# Antibody swaps against an SRPBCC family protein

The target was an SRPBCC family protein from Chloroflexota.

Target sequence: MVEINREVIIDASLERIFVYLSKPGNLPDIWPSLILIKNERLLPNGGYSFQWEYKMFGMHFKGTGEYTHIVPNQWFTVTIKGNLESVITWTFRPNDGQTRVTFTIEYQTPLPILNRIGKMIIENMNEREADLILANLQAIFTGNQSKNR

Starting antibody Fv, numbered sequentially along each chain: VH: EVQLQESGPSLVKPSQTLSLTCSVTGDTSNLLGWSWIRKFPGNKLEYMGYIRDPIFFSYHPSLKSRISITRDTSKNQHYLQLSSVTTEDTATYYCANKDLDYWGEGTLVTVSA VL: DIVLTQSPATLSVTPGDSVSLSCRASQSISSFLHWYQQKSHESPRLLIKYADELESGIPSRFSGSGSGTDFTLSINSVETEDFGMYFCQQSRKRPRTFGGGTKLEIK

Folding the sequences together gives this model.
């Protein structure tokens, strides 16, 4: 089981970032390997269930996702099931008028017979993916501020 | 108000399996996993691993062949099993949540013939 | 494994002194560095999380700073209750690792 932790500081209100990430339909805009999100359904906990398709190593994976723990404006988890299984945690903390966003993903290596080199390649690619997700997220909120003219 | 308490034997013979229980009380609704840590003589701390649920768990690589961490949610307990112990496993064992916000009191386990 | 090197190993001070404890990581860990205090015969207590966030209930004389590889725990005007061991701990990459500790003792 692998865990990736990354953080970014974003010059935007915590509430705006939380609302943006709480809507699964926004995720393909920041998550390069996420092909699509569809069939979103509101849950009693205020989050969503949804279907996803994902591209890794030229292979397509699909399954379902669900927001499973939500603490408003503090953190939430998303449980991913199907051909890929993971738990994603988004955490939001104030930082001198800005917002510190932490992205944590816990997952099982999808090809358990891979040798050590193959596992290292997958882990490095997923670490780069996490960096890109957070950079894209930061760009969304920087671009929104520059559009306010 | 979250409290954790370790229980189990204080003396284990080499080659046996060390088994410990952590009992948790209080509001754990915002805690996302359960862990074991040990402190060796000489103040070296080691994060042994954690469990979130039967699918999501992680173990220290040096312990992978010997360690098992499990949980009984209905009892609000999590467990450590460490097989094939040696005197090098003598340590104070702590249970905690995954991110180490709350720690148990610790229990000294001695591995001796 | 990410190695955390704490210095000094022992720091002897008089109550009222201000001190700084160092933790250096073998590679960048961003702000995923946490500080713990452990007094004799007690469990570790979380002081600072994410390099600089003071845990609820911890006196404001404690503060943390740093990012990347160099981190500092500062204690402004040490009190007699502050003597003990201090550990840093990283959560950036598994396995989670601890520093070797700094012993804060009375001069």
């Amino acid at each position: 089981m692998v865990e990736i932790n990354r953080e970014v500081i974003i010059d935007a209100s915590l509430e705006r970032i939380f609302v943006y990430l709480s809507k699964p339909g926004n995720l393909p805009d920041i998550w390069p390997s996420l092909i699509l999100i569809k069939n979103e359904r509101l849950l009693p906990n205020g989050g969503y269930s949804f279907q996803w398709e994902y591209k890794m190593f030229g292979m397509h994976f699909k399954g379902t996702g669900e927001y499973t723990h939500i603490v408003p404006n503090q953190w939430f988890t998303v449980t991913i099931k199907g051909n890929l299984e993971s738990v994603i945690t988004w955490t939001f903390r104030p930082n001198d008028g800005q917002t510190r966003v932490t992205f944590t993903i816990e997952y099982q290596t999808p090809l358990p017979i891979l040798n050590r080199i193959g596992k290292m390649i997958i882990e490095n690619m997923n670490e780069r993916e996490a960096d890109l997700i957070l950079a894209n997220l930061q760009a969304i909120f920087t671009g929104n501020q520059s559009k306010n003219r | 108000e979250v409290q954790l308490q370790e229980s189990g034997p204080s003396l284990v013979k080499p080659s046996q399996t060390l088994s410990l229980t952590c009992s948790v009380t209080g509001d754990t609704s915002n805690l996302l996993g359960w862990s074991w840590i040990r402190k060796f003589p000489g103040n070296k701390l080691e994060y042994m691993g954690y469990i979130r649920d039967p699918i999501f768990f992680s173990y220290h690589p040096s312990l992978k062949s010997r360690i098992s961490i499990t949980r009984d949610t209905s009892k609000n307990q999590h467990y450590l099993q460490l097989s094939s112990v040696t005197t090098e496993d003598t340590a104070t064992y702590y249970c905690a949540n995954k991110d180490l916000d709350y720690w148990g009191e610790g229990t000294l386990v001695t591995v001796s013939a | 494994d990410i190695v955390l090197t704490q210095s000094p190993a022992t720091l002897s001070v008089t109550p009222g002194d201000s001190v700084s404890l160092s933790c250096r990581a073998s590679q960048s860990i961003s702000s995923f560095l946490h500080w713990y205090q452990q007094k004799s015969h007690e469990s570790p207590r979380l002081l600072i999380k994410y390099a600089d966030e003071l845990e609820s209930g911890i006196p404001s004389r404690f503060s943390g700073s740093g990012s990347g590889t160099d981190f500092t725990l500062s204690i402004n005007s040490v009190e007699t209750e502050d003597f003990g061991m201090y550990f840093c701990q990283q959560s950036r990459k598994r396995p989670r690792t601890f520093g070797g500790g700094t012993k804060l003792e009375i001069k």

All structures and binding effects described here were computed, not measured.

## Round 1: heavy Tyr50→Gly / light Glu53→Leu

Heavy Tyr50, in CDR-H2, lay against target Met1 and hydrogen-bonded to Glu106. Light Glu53, in CDR-L2, formed a salt bridge with target Arg93.

The pair was predicted to be severely damaging and was dropped. Glycine made no lasting contact, leucine only grazed Arg93, and heavy Phe56 lost touch with Glu106. Removing polar partners from two charged target residues probably explained the cost, though the share of each swap was unknown.

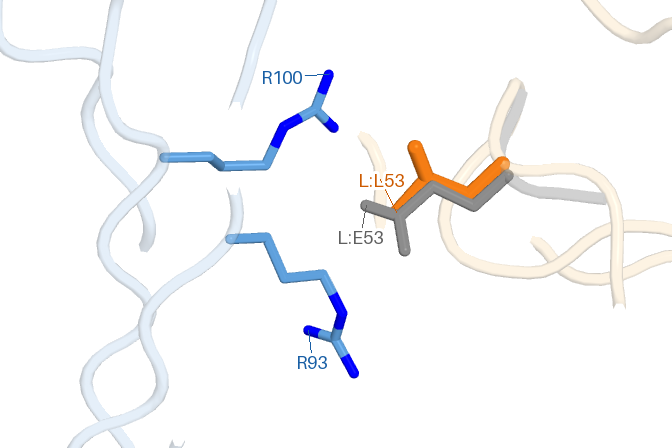
Light Glu53→Leu near target Arg93 and Arg100, with the old side chain in gray, the new one in orange and target residues in blue. Dashes in these pictures mark polar contacts in a single prediction; the description keeps to bonds found in a majority of the models.

## Round 2: light Ser31→Pro / Ser91→Asn

Light Ser31, in CDR-L1, hydrogen-bonded to target Glu7 and Arg100, with its backbone also engaging Glu7. Light Ser91, in CDR-L3, made a backbone hydrogen bond to target Asn5.

Predicted binding was much weaker, so the starting design remained the current lead. Asn91 preserved the bond to Asn5, but Pro31 merely rested against Glu7. Proline has neither a hydroxyl nor a backbone NH, which made it the likelier culprit, although it was not tested alone.

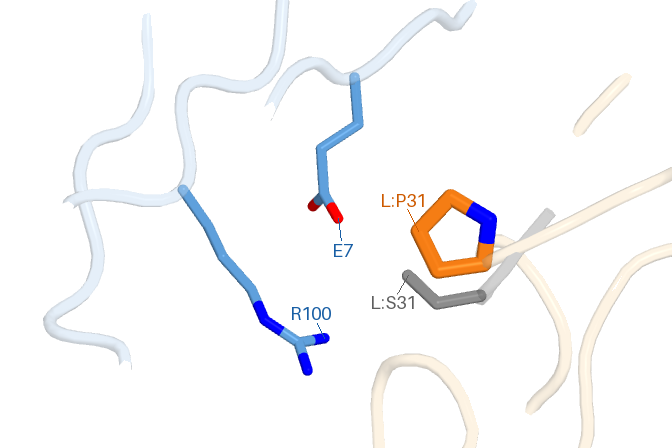
Light Ser31→Pro beside target Glu7 and Arg100.

## Round 3: heavy Phe56→Glu / Phe57→Leu

In CDR-H2, heavy Phe56 spread across target Met1, Glu85, Ser86, Val87 and Glu106, while heavy Phe57 only brushed Met1.

These swaps were expected to reduce affinity sharply and were discarded. The complex could not be modelled reliably, so no new contacts could be read. Plausibly, a carboxylate was a poor substitute for an aromatic ring lying between two target glutamates.

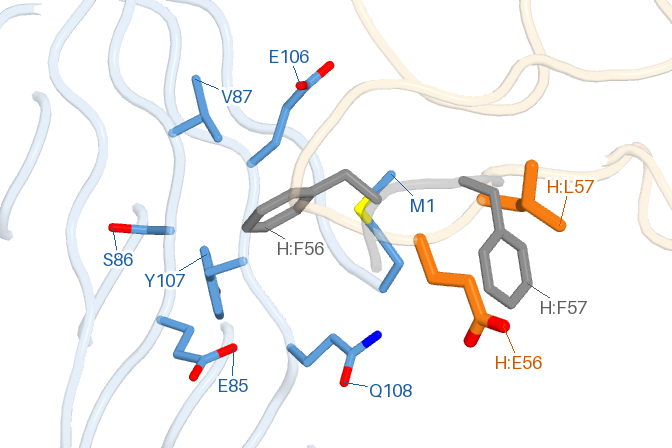
Heavy Phe56→Glu / Phe57→Leu, with target Met1, Glu85, Val87 and Glu106 among the residues drawn.

## Round 4: heavy Arg52→Thr

Heavy Arg52, also in CDR-H2, leaned on target Val87 and formed a salt bridge with Glu106.

This single swap was predicted to be highly damaging and was not kept. Again, no dependable binding geometry emerged. Arginine offers a long aliphatic stem for the valine and a positive tip for the glutamate, and short, neutral threonine could presumably replace neither.

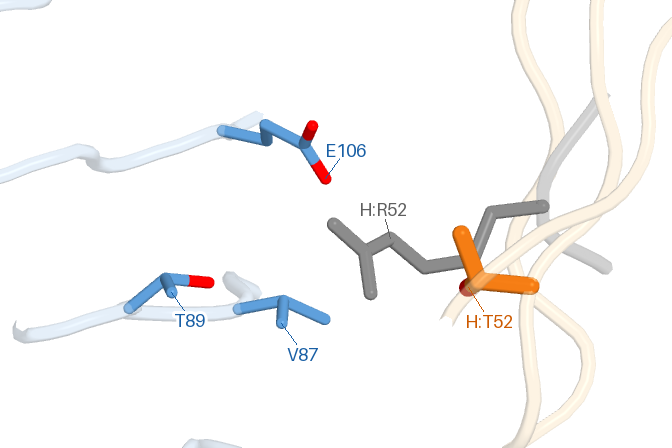
Heavy Arg52→Thr near target Val87, Thr89 and Glu106.

## Round 5: light Tyr50→Phe / Asp52→Tyr

In CDR-L2, light Tyr50 rested on target Arg93, and light Asp52 had only marginal contact with Arg100.

The pair was predicted to be tolerated, without a gain, and the current lead stayed. Phe50 still met Arg93, suggesting that the hydroxyl was dispensable. Tyr52 lay against Arg100 and hydrogen-bonded to it and to target Asn95. Elsewhere, heavy Leu32 lost target His69 and light Arg94 lost its bond to Met1, perhaps offsetting the new contacts.

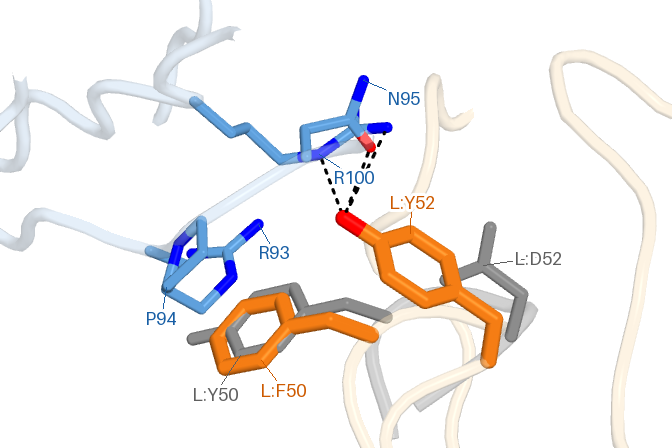
Light Tyr50→Phe / Asp52→Tyr with target Arg93, Asn95 and Arg100.

## Round 6: light Arg92→Lys / Arg94→Leu

In CDR-L3, light Arg92 pressed against target Arg6, putting like charges together. Light Arg94 hydrogen-bonded to the backbone of target Met1.

The swaps were expected to enhance affinity, and this design became the current lead. Lys92 was still close to Arg6, but also nestled against target Asn5 and made a backbone hydrogen bond to it. Leu94 gave up the Met1 bond and settled against target Glu3. A closer fit along this strand, or less positive charge near Arg6, may have helped; neither swap could be credited alone.

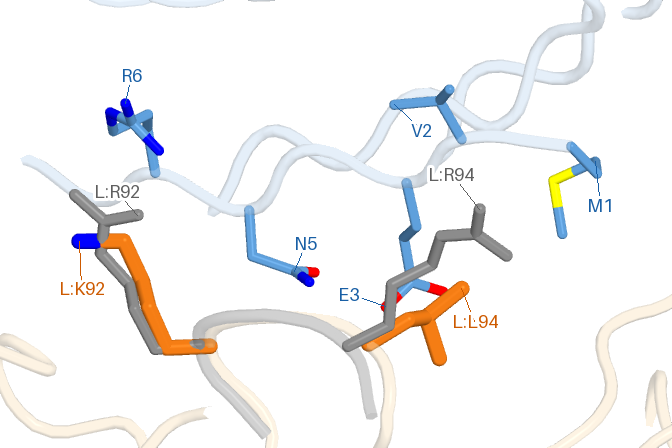
Light Arg92→Lys / Arg94→Leu along target Met1, Glu3, Asn5 and Arg6.

## Round 7: heavy Leu32→Gly / light Ser30→Thr

Heavy Leu32, in CDR-H1, sat against target His69 and Trp75. Light Ser30, in CDR-L1, touched target Glu7.

Predicted binding fell steeply, and both swaps were dropped. Thr30 gained a hydrogen bond to Glu7, but Gly32 had no persistent contact, and light Lys92 no longer lay against Asn5. Stripping the hydrophobic cover from the two target rings seemed the most likely cause.

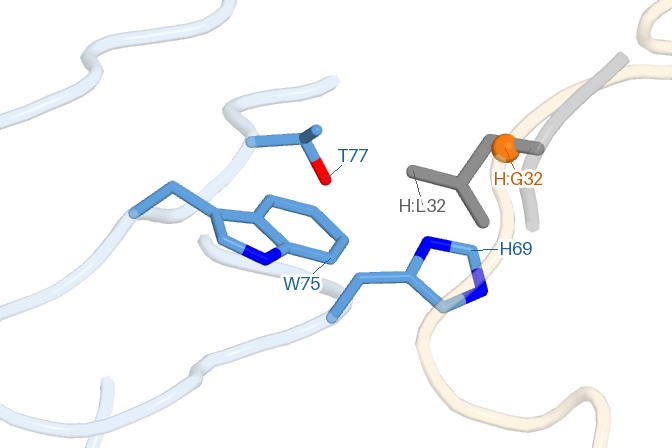
Heavy Leu32→Gly beside target His69, Trp75 and Thr77.

## Round 8: light Ser30→Pro

This time light Ser30, which lay against target Glu7, was changed alone.

Proline was predicted to be tolerated, leaving affinity about the same, and the current lead kept serine. Pro30 maintained the Glu7 contact, although light Lys92 eased away from Asn5 and light Lys93 lost a salt bridge to target Glu127. Unlike its neighbour Ser31, this serine had no hydrogen bond to the target to give up, which may explain the tolerance.

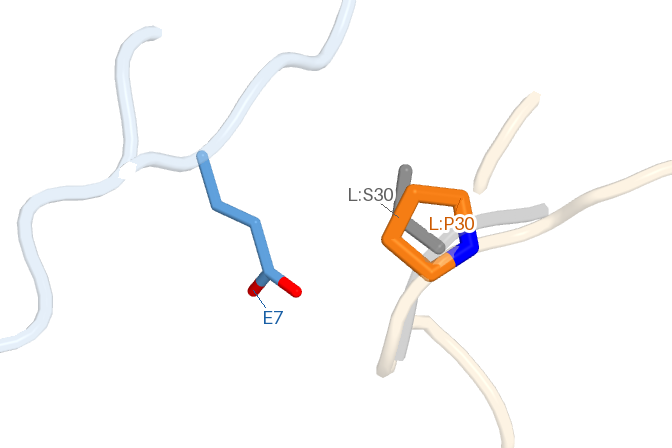
Light Ser30→Pro next to target Glu7.

## Round 9: heavy Asn30→Leu

Heavy Asn30, in CDR-H1, set its polar side chain against target Trp75.

The swap was predicted to be advantageous and was carried forward. Leu30 retained Trp75 and also reached target Val71, while heavy Phe56 picked up target Tyr107. The bridge from light Lys93 to Glu127 disappeared. Valine and tryptophan offer a largely nonpolar surface, which leucine probably covered better than an amide could.

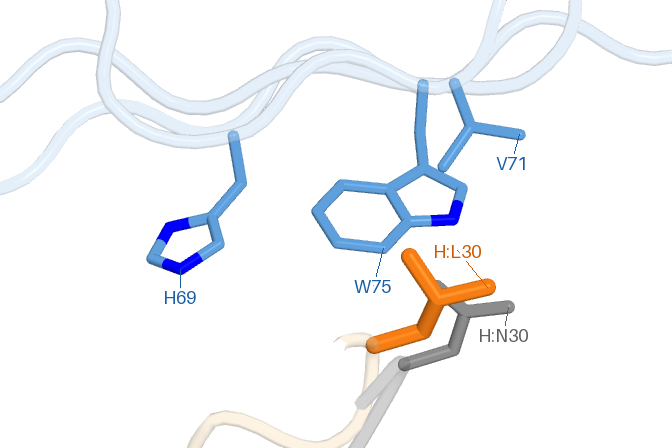
Heavy Asn30→Leu with target His69, Val71 and Trp75.

## Round 10: heavy Ser29→Arg / Ile55→Lys

Heavy Ser29 only skimmed target His69. Heavy Ile55, in CDR-H2, made a backbone hydrogen bond to target Gln108.

Predicted binding was stronger, and the pair joined the current lead. Arg29 remained at the fringe of His69. Lys55 kept the backbone bond and added a salt bridge to target Glu85, and neighbouring Phe56 now reached Gln108. The new charge pair was the most evident explanation, though a contribution from Arg29 could not be excluded.

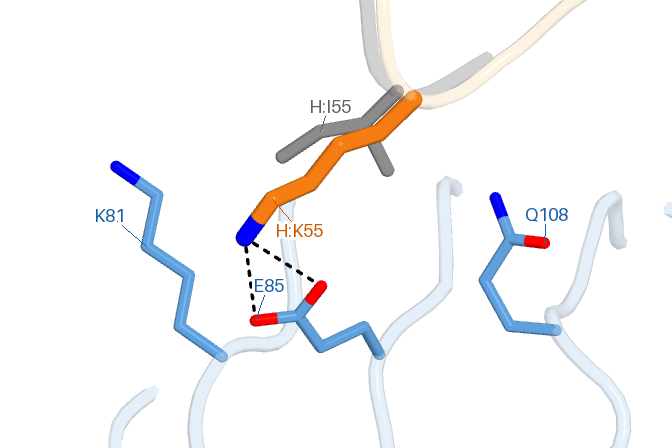
Heavy Ile55→Lys near target Lys81, Glu85 and Gln108.

## Round 11: heavy Phe56→Leu / light Ser30→Arg

Heavy Phe56 by now covered target Glu85, Ser86, Val87, Glu106, Tyr107 and Gln108. Light Ser30 still touched target Glu7.

The combination was expected to reduce affinity greatly and was set aside. Leu56 held only Val87 and Tyr107. Arg30 formed a salt bridge with target Asp131 but also crowded the like-charged Arg6. Either the smaller footprint of leucine or that repulsion could have been responsible.

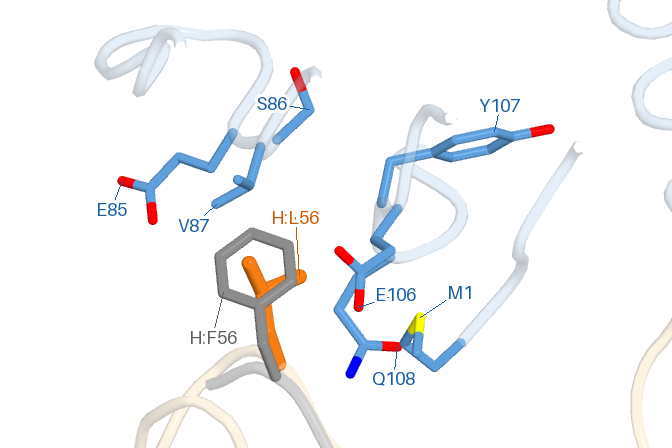
Heavy Phe56→Leu against target Glu85 to Val87 and Glu106 to Gln108.

## Round 12: heavy Arg52→Ile / light Arg96→Tyr

Heavy Arg52 contacted target Val87 and paired with Glu106, while light Arg96, in CDR-L3, paired with target Glu3.

Predicted binding was far weaker, and the current lead kept both arginines. Ile52 scarcely reached Glu106, and Tyr96 met Glu3 with a neutral hydrogen bond and its ring. Heavy Tyr50 lost its bond to Glu106, and the CDR-H1 leucines lost part of their hold. Together with round 4, this suggested that heavy position 52 needed length and positive charge; the separate cost of Tyr96 was unresolved.

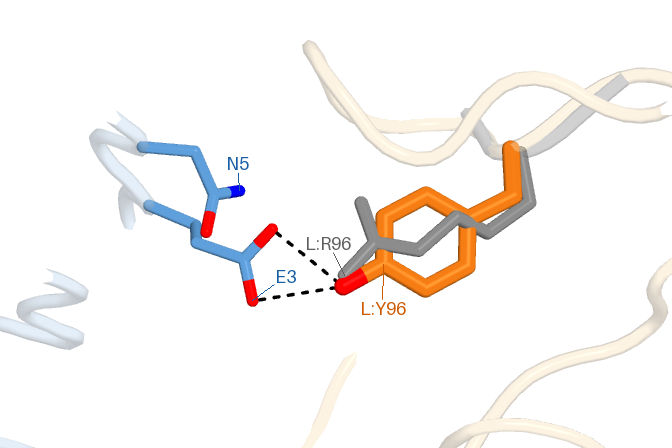
Light Arg96→Tyr beside target Glu3 and Asn5.

## Round 13: heavy Phe56→Asn / light Ser30→Arg

Heavy Phe56 spanned the target segments around Val87 and Tyr107, and light Ser30 adjoined target Glu7.

This pairing was predicted to be strongly damaging and was not adopted. Asn56 touched only Met1, while heavy Arg52 lost Val87 and heavy Lys55 lost its bridge to Glu85. The phenyl ring may therefore have helped seat the whole loop. However, Arg30 again lay by both Arg6 and Asp131, so the blame could not be divided.

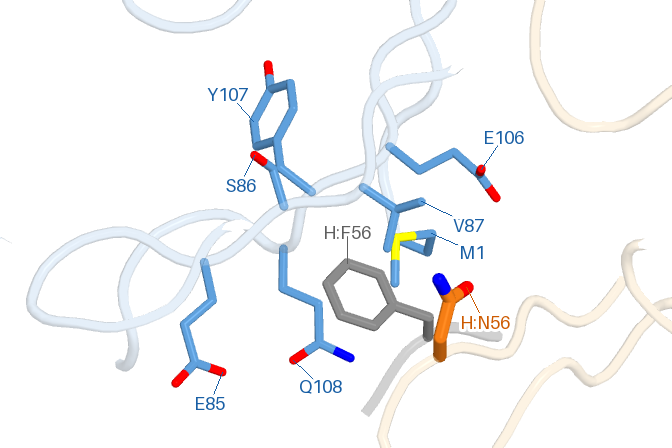
Heavy Phe56→Asn, with target Met1, Glu85, Val87 and Tyr107 among the residues drawn.

## Round 14: heavy Lys55→Tyr / Ser58→Asn

Heavy Lys55 held target Glu85 through its charge and Gln108 through its backbone. Heavy Ser58 made only glancing contact with target Met1.

The swaps were expected to reduce affinity, and the current lead was unchanged. Asn58 gained a hydrogen bond to the Met1 backbone, but Tyr55 found no stable partner. The new bond apparently did not repay the loss of the lysine's interactions.

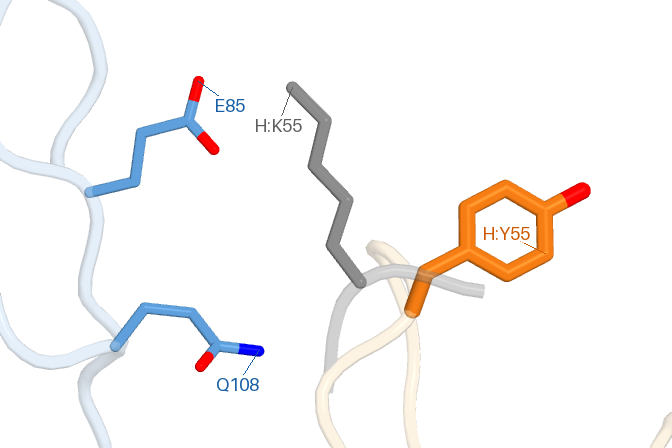
Heavy Lys55→Tyr near target Glu85 and Gln108.

## Round 15: heavy Lys55→Ile / light Lys92→Arg

Both swaps restored starting residues. Heavy Lys55 engaged target Glu85 and Gln108, while light Lys92 lay against and hydrogen-bonded to target Asn5, close to Arg6.

Predicted binding was weaker, so both lysines stayed. The backbone bonds survived, but Ile55 could not pair with Glu85, Arg92 leaned on Arg6 instead of Asn5, and heavy Phe56 lost Gln108. This agreed with rounds 6 and 10 without showing which lysine mattered more.

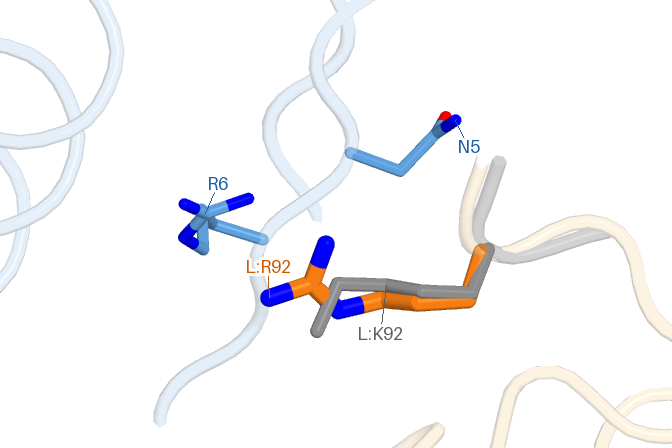
Light Lys92→Arg beside target Asn5 and Arg6.

## Round 16: heavy Phe57→Pro

Heavy Phe57 lay at the edge of the interface, just brushing target Met1.

Proline was predicted to be damaging and was not retained. Its own contact was equally faint, but its heavy-chain neighbours shifted: Lys55 lost the Gln108 bond, Phe56 left Ser86 and Tyr50 left Met1. New contacts, including a salt bridge from heavy Asp53 to target Lys81, did not compensate. Proline's constrained backbone probably reshaped CDR-H2.

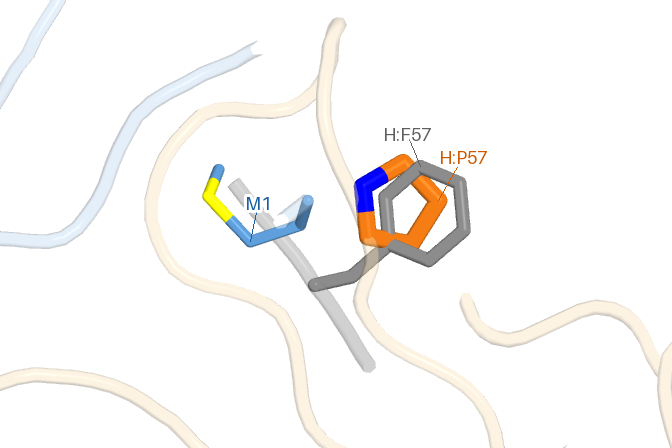
Heavy Phe57→Pro near target Met1.

## The final design

The best design was the one from round 10, carrying heavy Ser29→Arg / Asn30→Leu / Ile55→Lys and light Arg92→Lys / Arg94→Leu. Its predicted binding was far stronger than at the start, and its interface was modelled with confidence.

Final sequence: VH: EVQLQESGPSLVKPSQTLSLTCSVTGDTRLLLGWSWIRKFPGNKLEYMGYIRDPKFFSYHPSLKSRISITRDTSKNQHYLQLSSVTTEDTATYYCANKDLDYWGEGTLVTVSA VL: DIVLTQSPATLSVTPGDSVSLSCRASQSISSFLHWYQQKSHESPRLLIKYADELESGIPSRFSGSGSGTDFTLSINSVETEDFGMYFCQQSKKLPRTFGGGTKLEIK

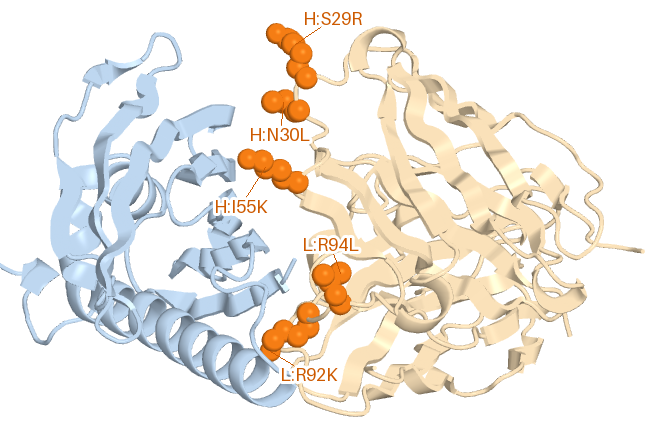
The whole final complex, with the target in pale blue, the binder in pale orange and side chains that differ from the start as orange spheres.

## What this target wants

The predictions favored positive side chains facing the target's glutamates: heavy Arg52 at Glu106, the best-supported case, heavy Lys55 at Glu85, and heavy Lys98 and light Arg96 at Glu3. They also favored an aromatic ring at heavy 56, over Val87 and Tyr107, and leucines at heavy 30 and 32, over His69, Val71 and Trp75. Heavy Tyr50 added a hydrogen bond to Glu106.

In the light chain, the preferred design followed the target's first strand with Leu94, Phe32 and hydrogen bonds from Ser31, Ser91 and Lys92, and met target Arg93 with Tyr50 and Glu53.

The predictions argued against neutral residues at heavy 52 and proline at heavy 57. Less certainly, because these swaps came in pairs, they disfavored glycine at heavy 32 or 50, smaller or acidic residues at heavy 56, proline at light 31, and arginine close to target Arg6.